The target is a Nudix hydrolase domain-containing protein from Planctomycetota, and the binder is a nanobody of 114 residues.

Target sequence: MASSENTAIQQAAAIPYRYREREPEFCMITSIRQGTWGFPKGIIDPGETAEETALKEAEEEAGLHGRIAGDLLGRYEYCKWGAVLAVKVYLMQVTAADDDWQEADLRKRRWFRAEEALAAIDRSELRELLAAARQRIESQSG
Starting nanobody sequence: QVQLQESGGGLVQAGGSLRLSCAASGSTSRIYVWGWYRQAPGKQREFVAISIVELLQYAGSVKGRFTISRDNAKNTVYLQMNSLEPEDTAVYYCNVYKKELSYWGQGTQVTVSA

In silico complex, binder last:
């Protein structure tokens, strides 16, 4: 019987940003149960791309609209339900934020300067990805 | 939000079979994770089977005897239980996971007599 180790549940996430006074700000949301700061993410539905999923989850979870900025930023994995979940992470440039959105009553949403965002993140893989996001944004502003 | 209703429990002799059903109603779009758990008298609730998108997993004690399946059109998950043993006697609970929240049914009793 073939090993099931290569069967990971596929998710996509967005790291949403905007410019404020020529500096990037990152939008984070709280998890529903723990109240910990993180980024929108969800399972990739059949027929959707990872980029489409990242944008959809940003709209639903954080009330954000925008576009994917560049190629895949990176990946990380974690375990839940006894399964491996594999997350593809994209940088998202935000063009609009709704005042009322689908999960507004379940989650807080806040804009963070880069150093504040780094301090709020518990997961080291996300801190590394935020650092990569900053570098990409800086190279774009050239 | 999501309401779950189990059915299909009952009394069965060892070696027999039962099929449990769990129908979801309410806000049922995009439920990716369906599970079955059970609780025997005096014991903690324990994992039986889970469907995560297309991935199926089972507790070791039921592997090969129980099969989880689902009908997305009916928002229903099933647990086919074959070769039942007295040790399978428990209240069986359906569980779904949607947007970080767990929803549980009220449970259905399964009793396996020797």
């Amino acid at each position: 019987m073939a090993s099931s180790e290569n069967t990971a549940i596929q998710q996509a996430a967005a790291i949403p940003y905007r410019y404020r006074e020529r500096e990037p700000e990152f939008c984070m949301i709280t998890s529903i149960r723990q109240g910990t700061w993180g980024f929108p993410k969800g399972i990739i539905d059949p027929g959707e791309t990872a980029e489409e999923t990242a944008l959809k989850e940003a709209e639903e979870e954080a009330g954000l609209h925008g576009r994917i900025a560049g190629d895949l930023l990176g990946r990380y994995e974690y375990c839940k339900w006894g399964a491996v979940l594999a997350v593809k992470v994209y940088l998202m440039q935000v063009t609009a934020a709704d005042d009322d959105w689908q999960e507004a009553d379940l989650r807080k949403r806040r804009w963070f300067r880069a150093e504040e965002a780094l301090a709020a993140i518990d997961r080291s893989e996300l801190r590394e990805l935020l650092a990569a996001a900053r570098q990409r944004i800086e190279s774009q502003s050239g | 939000q999501v309401q779950l209703q189990e059915s299909g429990g009952g009394l069965v002799q060892a070696g027999g079979s039962l099929r449990l059903s769990c129908a979801a109603s309410g806000s049922t779009s995009r439920i990716y994770v369906w599970g079955w758990y059970r609780q025997a008298p005096g014991k903690q609730r324990e994992f039986v089977a889970i469907s995560i998108v297309e991935l199926l997993q089972y507790a070791g004690s039921v592997k090969g005897r129980f099969t989880i399946s689902r009908d997305n059109a009916k928002n229903t998950v099933y647990l086919q239980m074959n070769s039942l043993e007295p040790e399978d006697t428990a209240v069986y609970y359906c569980n779904v996971y949607k947007k970080e929240l767990s929803y549980w049914g009220q449970g259905t009793q399964v009793t396996v007599s020797a």

Both chains are numbered sequentially from their first residue, so the nanobody numbers do not follow an antibody scheme. Nudix hydrolases typically cleave nucleoside diphosphates linked to another chemical group. Everything said here about structure and binding is computed, and nothing has been measured at the bench.

The site on the target has three kinds of surface. One is greasy: Ile9, Ile43, Trp81 and Ala83, with Ile32 in a nearby loop. Another is acidic: Glu57, Glu60 and Glu61 on a helix, joined by Glu103. The third is a scatter of positive charge from Lys56, Lys80 and Arg107.

The starting nanobody meets this site with all three of its binding loops. In CDR1, Arg30 pairs with the target's Glu60, Tyr32 sits against Ile43 and hydrogen-bonds to Asp45, and Val33 touches Trp81. In CDR2, Ile50 and Ile52 lie against Trp81, Val53 and Leu55 reach Ile9, and Gln57 hydrogen-bonds to the backbone of Gly82. In CDR3, Tyr97 covers Trp81, Lys99 forms salt bridges with the four glutamates, Glu100 pairs with Arg107, and Leu101 rests on Ile32. Each design below changes one or two nanobody residues in the parent, the best design so far.

The design Y32F/K99R alters CDR1 and CDR3 together and is expected to be a weaker binder than the parent, which stays as it is. In the parent, Tyr32 hydrogen-bonds to the target's Asp45 and Lys99 pairs with its glutamates. The model does not place either new side chain reliably, so the contacts cannot explain the loss. Phenylalanine does lack tyrosine's hydroxyl, while arginine keeps lysine's positive charge, but the two effects cannot be separated.

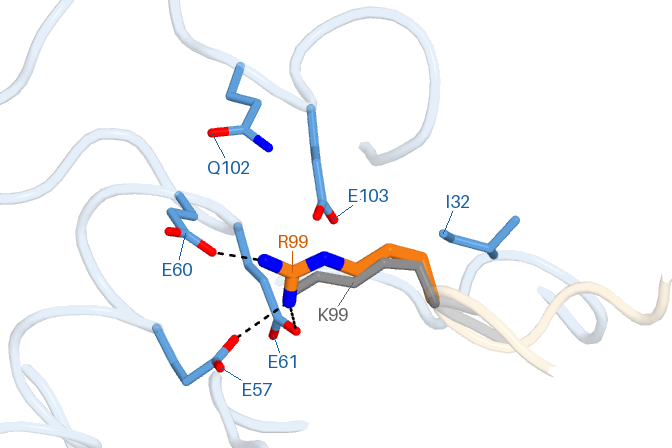
K99R beside the target's Glu57, Glu60, Glu61 and Glu103, with the old side chain in gray, the new one in orange and the target in blue. The close-ups each come from a single predicted structure, whose polar contacts are dashed; the text follows the consensus of the predictions, so the two can differ.

Y32H, a single change in CDR1, is predicted to bind about as strongly as the parent and is not carried forward. Histidine still touches the target's Ile43 and hydrogen-bonds to Asp45, though it loses tyrosine's packing against Asp45. Keeping the main contacts probably accounts for the even result.

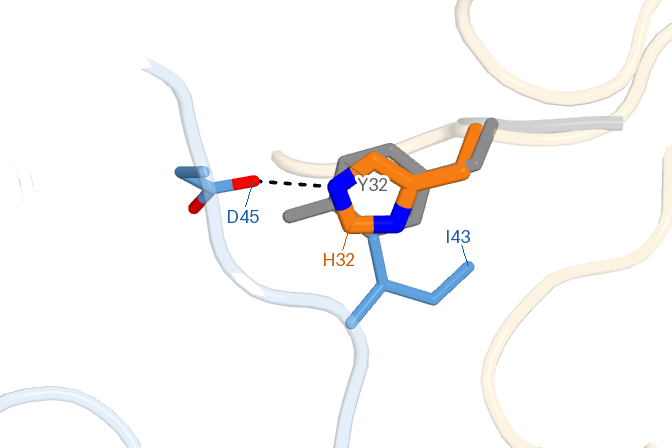
Y32H with the target's Ile43 and Asp45.

With L55F/Y97W, one change in CDR2 and one in CDR3, the design is expected to be a stronger binder, and it becomes the new parent. Leu55 touches only the target's Ile9, whereas Phe55 also reaches Thr7 and Ala83. Trp97 keeps Tyr97's contact with Trp81 and adds Lys80. Larger aromatic side chains probably cover more of this surface, but the pair does not show how much each contributes.

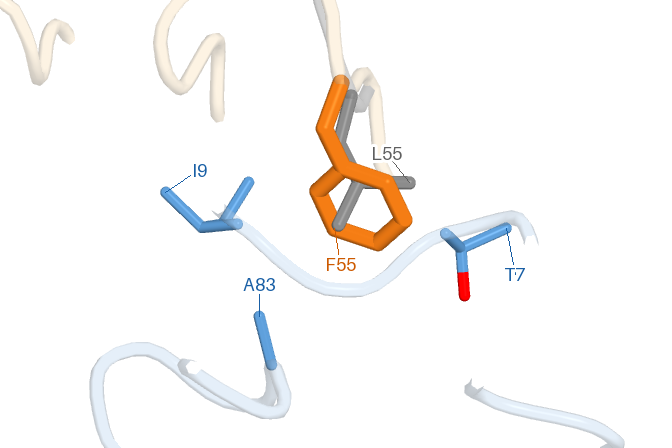
L55F with the target's Thr7, Ile9 and Ala83.

L101Q, in CDR3, is expected to be a weaker binder, so the parent keeps Leu101. Both side chains lie against the target's Ile32, and the contact itself survives. The likely difference is polarity: glutamine is a poorer match than leucine for a greasy isoleucine.

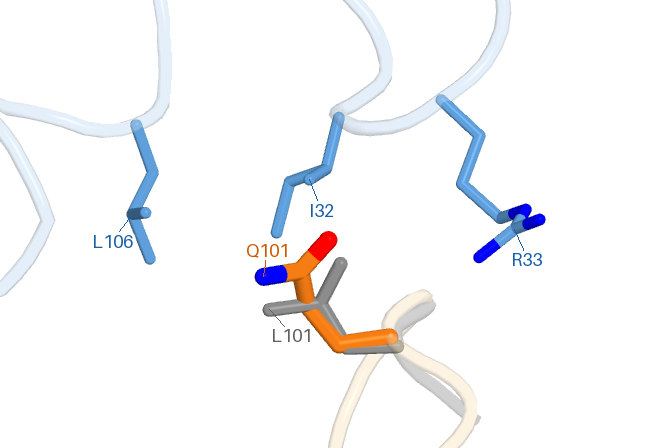
L101Q near the target's Ile32, Arg33 and Leu106.

W97Y/K98Q changes two neighbors in CDR3 and is predicted to be a much weaker binder; neither change is kept. Tyr97 still covers the target's Lys80 and Trp81 and even gains a hydrogen bond to Lys80. Residue 98 has no steady contact before or after, while Arg30 loses its salt bridge with Glu60. Losing that charge pairing may contribute, but the contacts do not account for so large a drop or divide it between the changes.

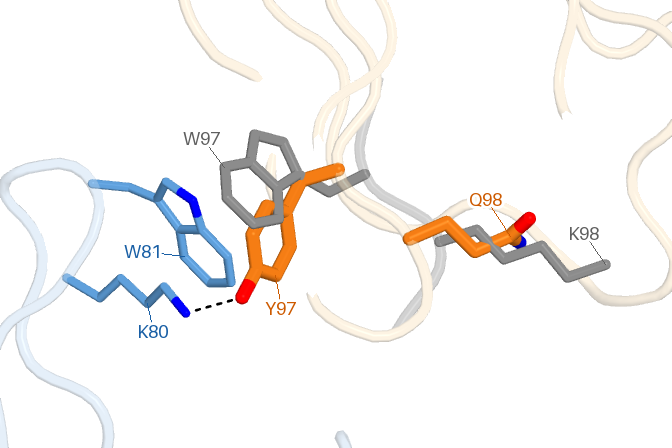
W97Y and K98Q with the target's Lys80 and Trp81.

Q57L, at the edge of CDR2, is expected to bind about as well as the parent, which is left unchanged. In this parent Gln57 only grazes the target's Trp81 and Gly82, without the hydrogen bond seen in the starting design. Leu57 grazes the same two residues and Ala83. With so little contact on either side, a small effect is unsurprising.

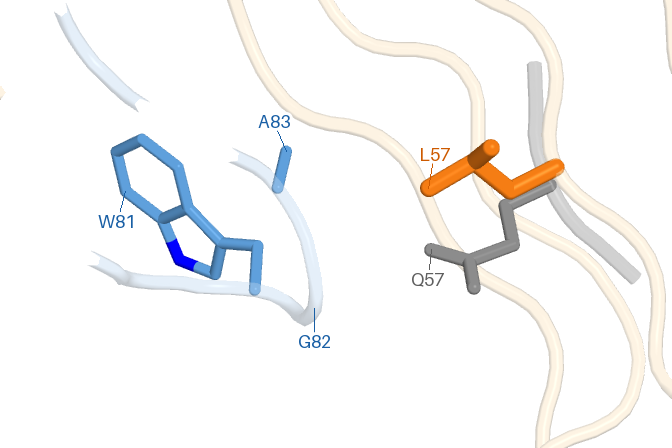
Q57L near the target's Trp81, Gly82 and Ala83.

F55Y, in CDR2, is expected to be a stronger binder and becomes the parent. Tyr55 keeps the aromatic ring against the target's Ile9 and Ala83, but its contact with Thr7 is not seen here, and Val53 loses Ile43. No new hydrogen bond appears for the added hydroxyl, so the contacts leave the gain unexplained.

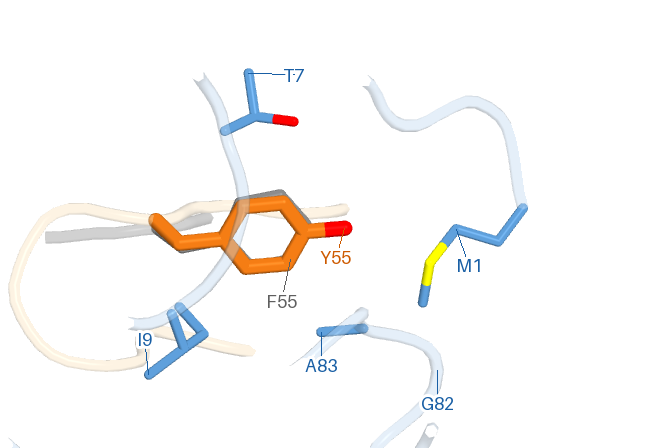
F55Y with the target's Thr7, Ile9 and Ala83.

Q57L/K98Q is predicted to be a weaker binder than the parent, so Gln57 and Lys98 both stay. Leu57 now settles against the target's Ala83, Val53 regains Ile43, and Trp97 touches Arg33. Those are gains, and residue 98 again makes no steady contact. K98Q does remove a positive charge from a nanobody facing an acidic patch, which may matter at a distance, but the pair does not isolate that effect.

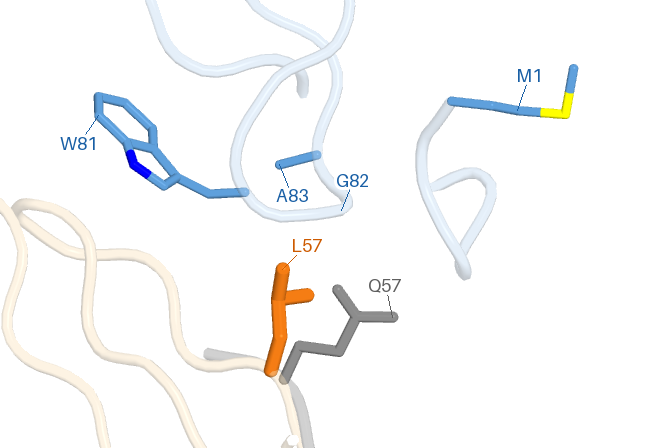
Q57L near the target's Met1, Trp81, Gly82 and Ala83.

I50W, in CDR2, is expected to be a weaker binder, and Ile50 remains in the parent. Both side chains lie against the target's Trp81, and Val53 even picks up Ile43. Tryptophan is much larger than isoleucine, so it may simply be too bulky for this spot.

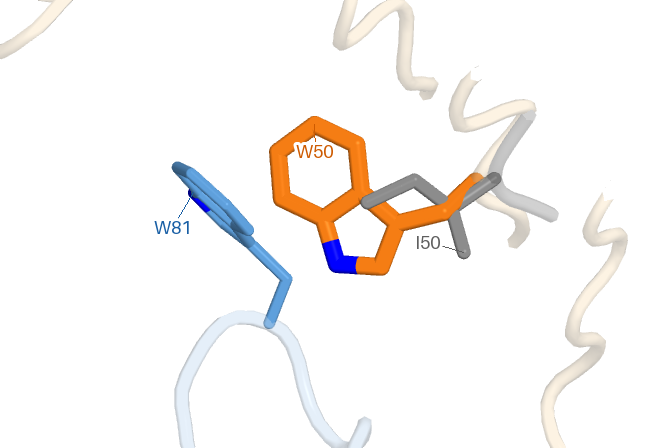
I50W against the target's Trp81.

I50V, at the same position, is also expected to be a weaker binder, and the parent is retained. Val50 is one carbon shorter than Ile50 and only skims the target's Trp81. The lost greasy contact is a reasonable explanation.

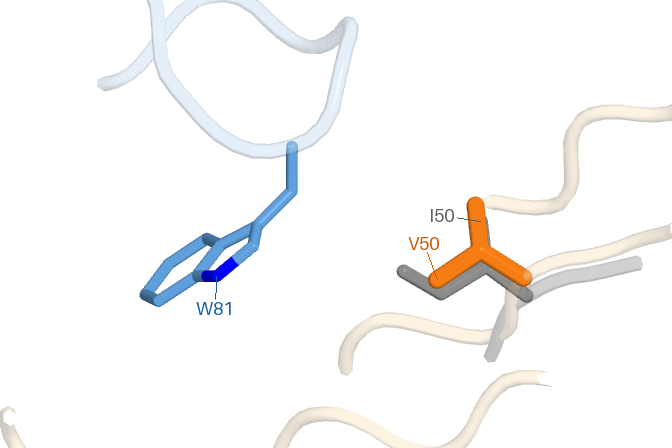
I50V against the target's Trp81.

Y32H, now made in a parent carrying Tyr55 and Trp97, is expected to be a stronger binder and becomes the new parent. His32 touches the target's Ile43 and Asp45 and hydrogen-bonds to Asp45, just as Tyr32 does. The listed contacts are the same, so they do not explain the gain. The earlier even result for this change suggests that its value depends on the surrounding residues.

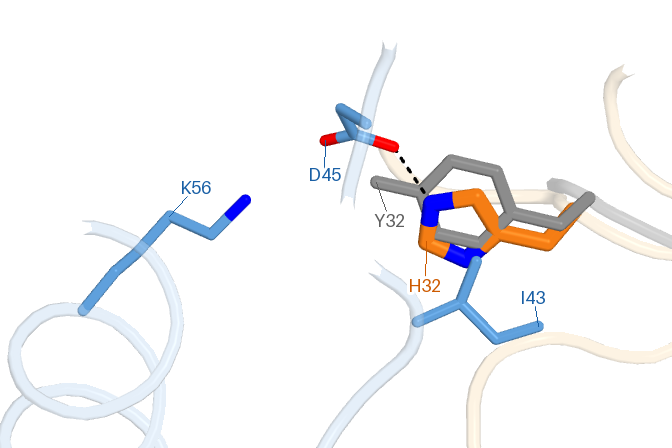
Y32H with the target's Ile43, Asp45 and Lys56.

W97D, in CDR3, is predicted to be a weaker binder, and the parent keeps Trp97. Asp97 gains a hydrogen bond to the target's Trp81 but no longer touches Lys80, and Val53 loses Pro46. A small, charged side chain probably cannot replace the broad greasy surface of tryptophan.

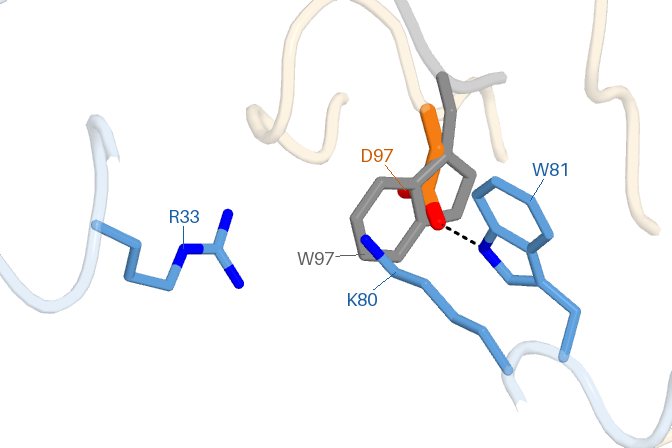
W97D with the target's Arg33, Lys80 and Trp81.

V53I/K99I, spanning CDR2 and CDR3, is expected to be a much weaker binder, so neither change is adopted. Ile53 keeps Pro46 and adds Ile43 on the target. Ile99 still touches Glu103, but all four of Lys99's salt bridges are gone, even though Arg30 forms new ones with Glu61 and Glu103. Placing an uncharged side chain among glutamates is the likelier cause, though V53I is not tested alone.

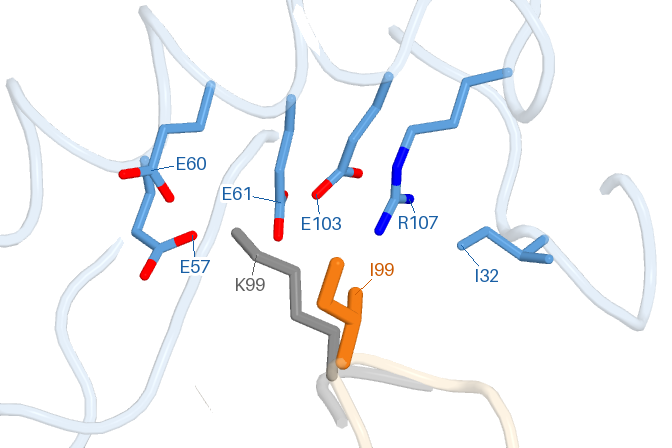
K99I among the target's Glu57, Glu60, Glu61 and Glu103.

Y55R/W97Y is predicted to be a much weaker binder, and the parent stands. Arg55 hydrogen-bonds to the backbone of the target's Thr7 and still touches Ile9, but it loses Ala83. Tyr97 keeps Trp81 and loses Lys80. Both positions give up aromatic or greasy coverage, which probably hurts, but their shares cannot be told apart.

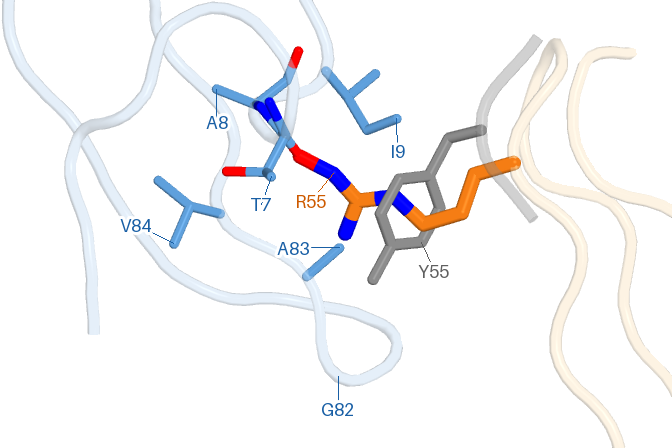
Y55R near the target's Thr7, Ile9 and Ala83.

E100Y, in CDR3, is expected to be a much weaker binder, and Glu100 stays in the parent. Glu100 pairs with the target's Arg107 and hydrogen-bonds to the backbone of Ile32. Tyr100 loses both interactions, although it touches Ile32, Glu103, Leu106 and Arg107, and Leu101 loses Ile32. The missing negative charge opposite Arg107 is a likely reason.

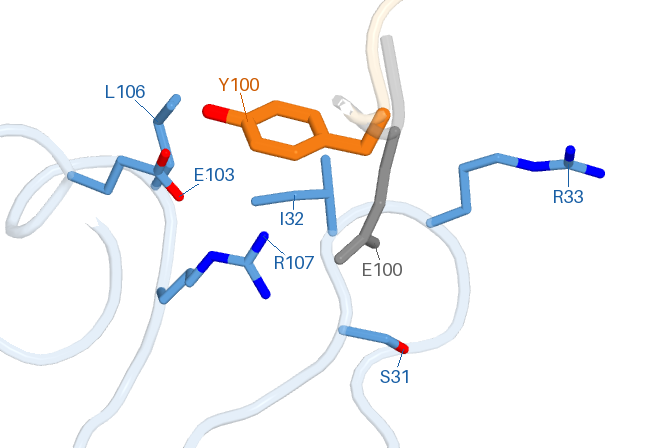
E100Y with the target's Ile32, Glu103, Leu106 and Arg107.

Y55E/L101R is predicted to be a much weaker binder, and the parent is unchanged. Glu55 keeps only Ile9 of the three target residues that Tyr55 touches. Arg101 still lies on Ile32 and adds Leu106. Both changes put charge against a largely greasy surface, a plausible cost, but the result belongs to the pair.

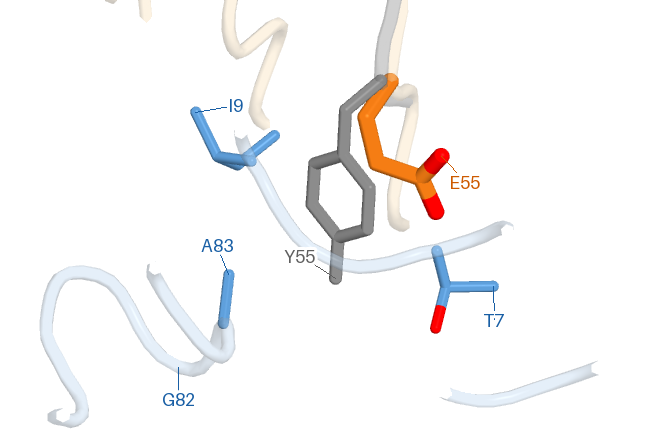
Y55E with the target's Thr7, Ile9 and Ala83.

H32Y/I50T is expected to be a much weaker binder, and the parent keeps His32 and Ile50. Tyr32 makes the same contacts as His32 with the target's Ile43 and Asp45. Thr50 has no steady contact with the target, and Lys99 no longer packs against Glu103, while Gln57 regains its hydrogen bond to the backbone of Gly82. The smaller, more polar threonine probably costs the greasy contact with Trp81, but the reversal at position 32 may also contribute.

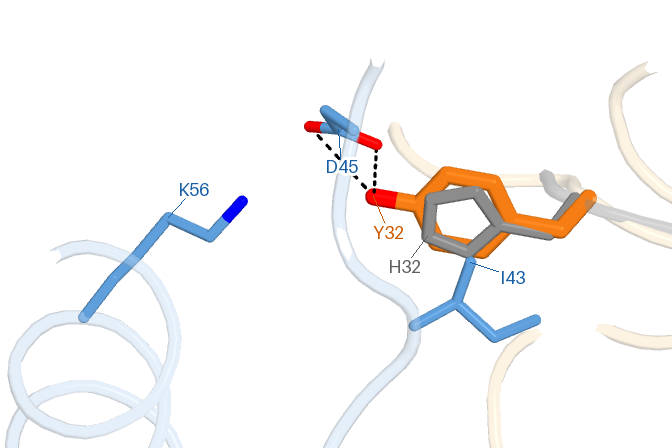
H32Y with the target's Ile43, Asp45 and Lys56.

The parent at this point is the final design. It differs from the starting nanobody by Y32H/L55Y/Y97W and is predicted to be a much stronger binder.

Final nanobody sequence: QVQLQESGGGLVQAGGSLRLSCAASGSTSRIHVWGWYRQAPGKQREFVAISIVEYLQYAGSVKGRFTISRDNAKNTVYLQMNSLEPEDTAVYYCNVWKKELSYWGQGTQVTVSA

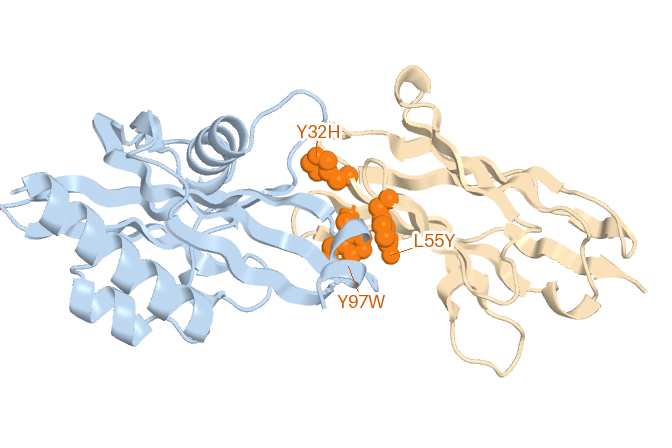
The whole final complex, with the target in pale blue, the nanobody in pale orange and the side chains that differ from the start as orange spheres.

Taken together, the predictions favor a binder that matches each part of this site with its own chemistry. Around the target's Ile9 and Ala83, position 55 does best with an aromatic residue, tyrosine above phenylalanine; arginine and glutamate there appear only in losing pairs. Over Trp81 and Lys80, position 97 favors tryptophan. Aspartate is weaker there, and returning to tyrosine loses in both pairs that include it. Position 50 favors isoleucine against Trp81, since valine and tryptophan are each weaker alone, and threonine loses in a pair.

Among the target's glutamates, position 99 should probably keep its lysine, though arginine and isoleucine were each tried only alongside another change. Position 100 needs a negative charge facing Arg107, and position 101 favors leucine on Ile32 over glutamine. At position 32, histidine and tyrosine both reach Asp45, with histidine preferred in the later parent. Position 57 tolerates leucine when changed alone. Lys98 is worth keeping as a precaution, because K98Q appears in two losing pairs despite making no steady contact. Arg30, Val33 and Ile52 also touch the target but were never varied, so their importance remains untested. The main things to avoid are polar or charged side chains on the greasy patch, and the loss of charges that face opposite charges on the target.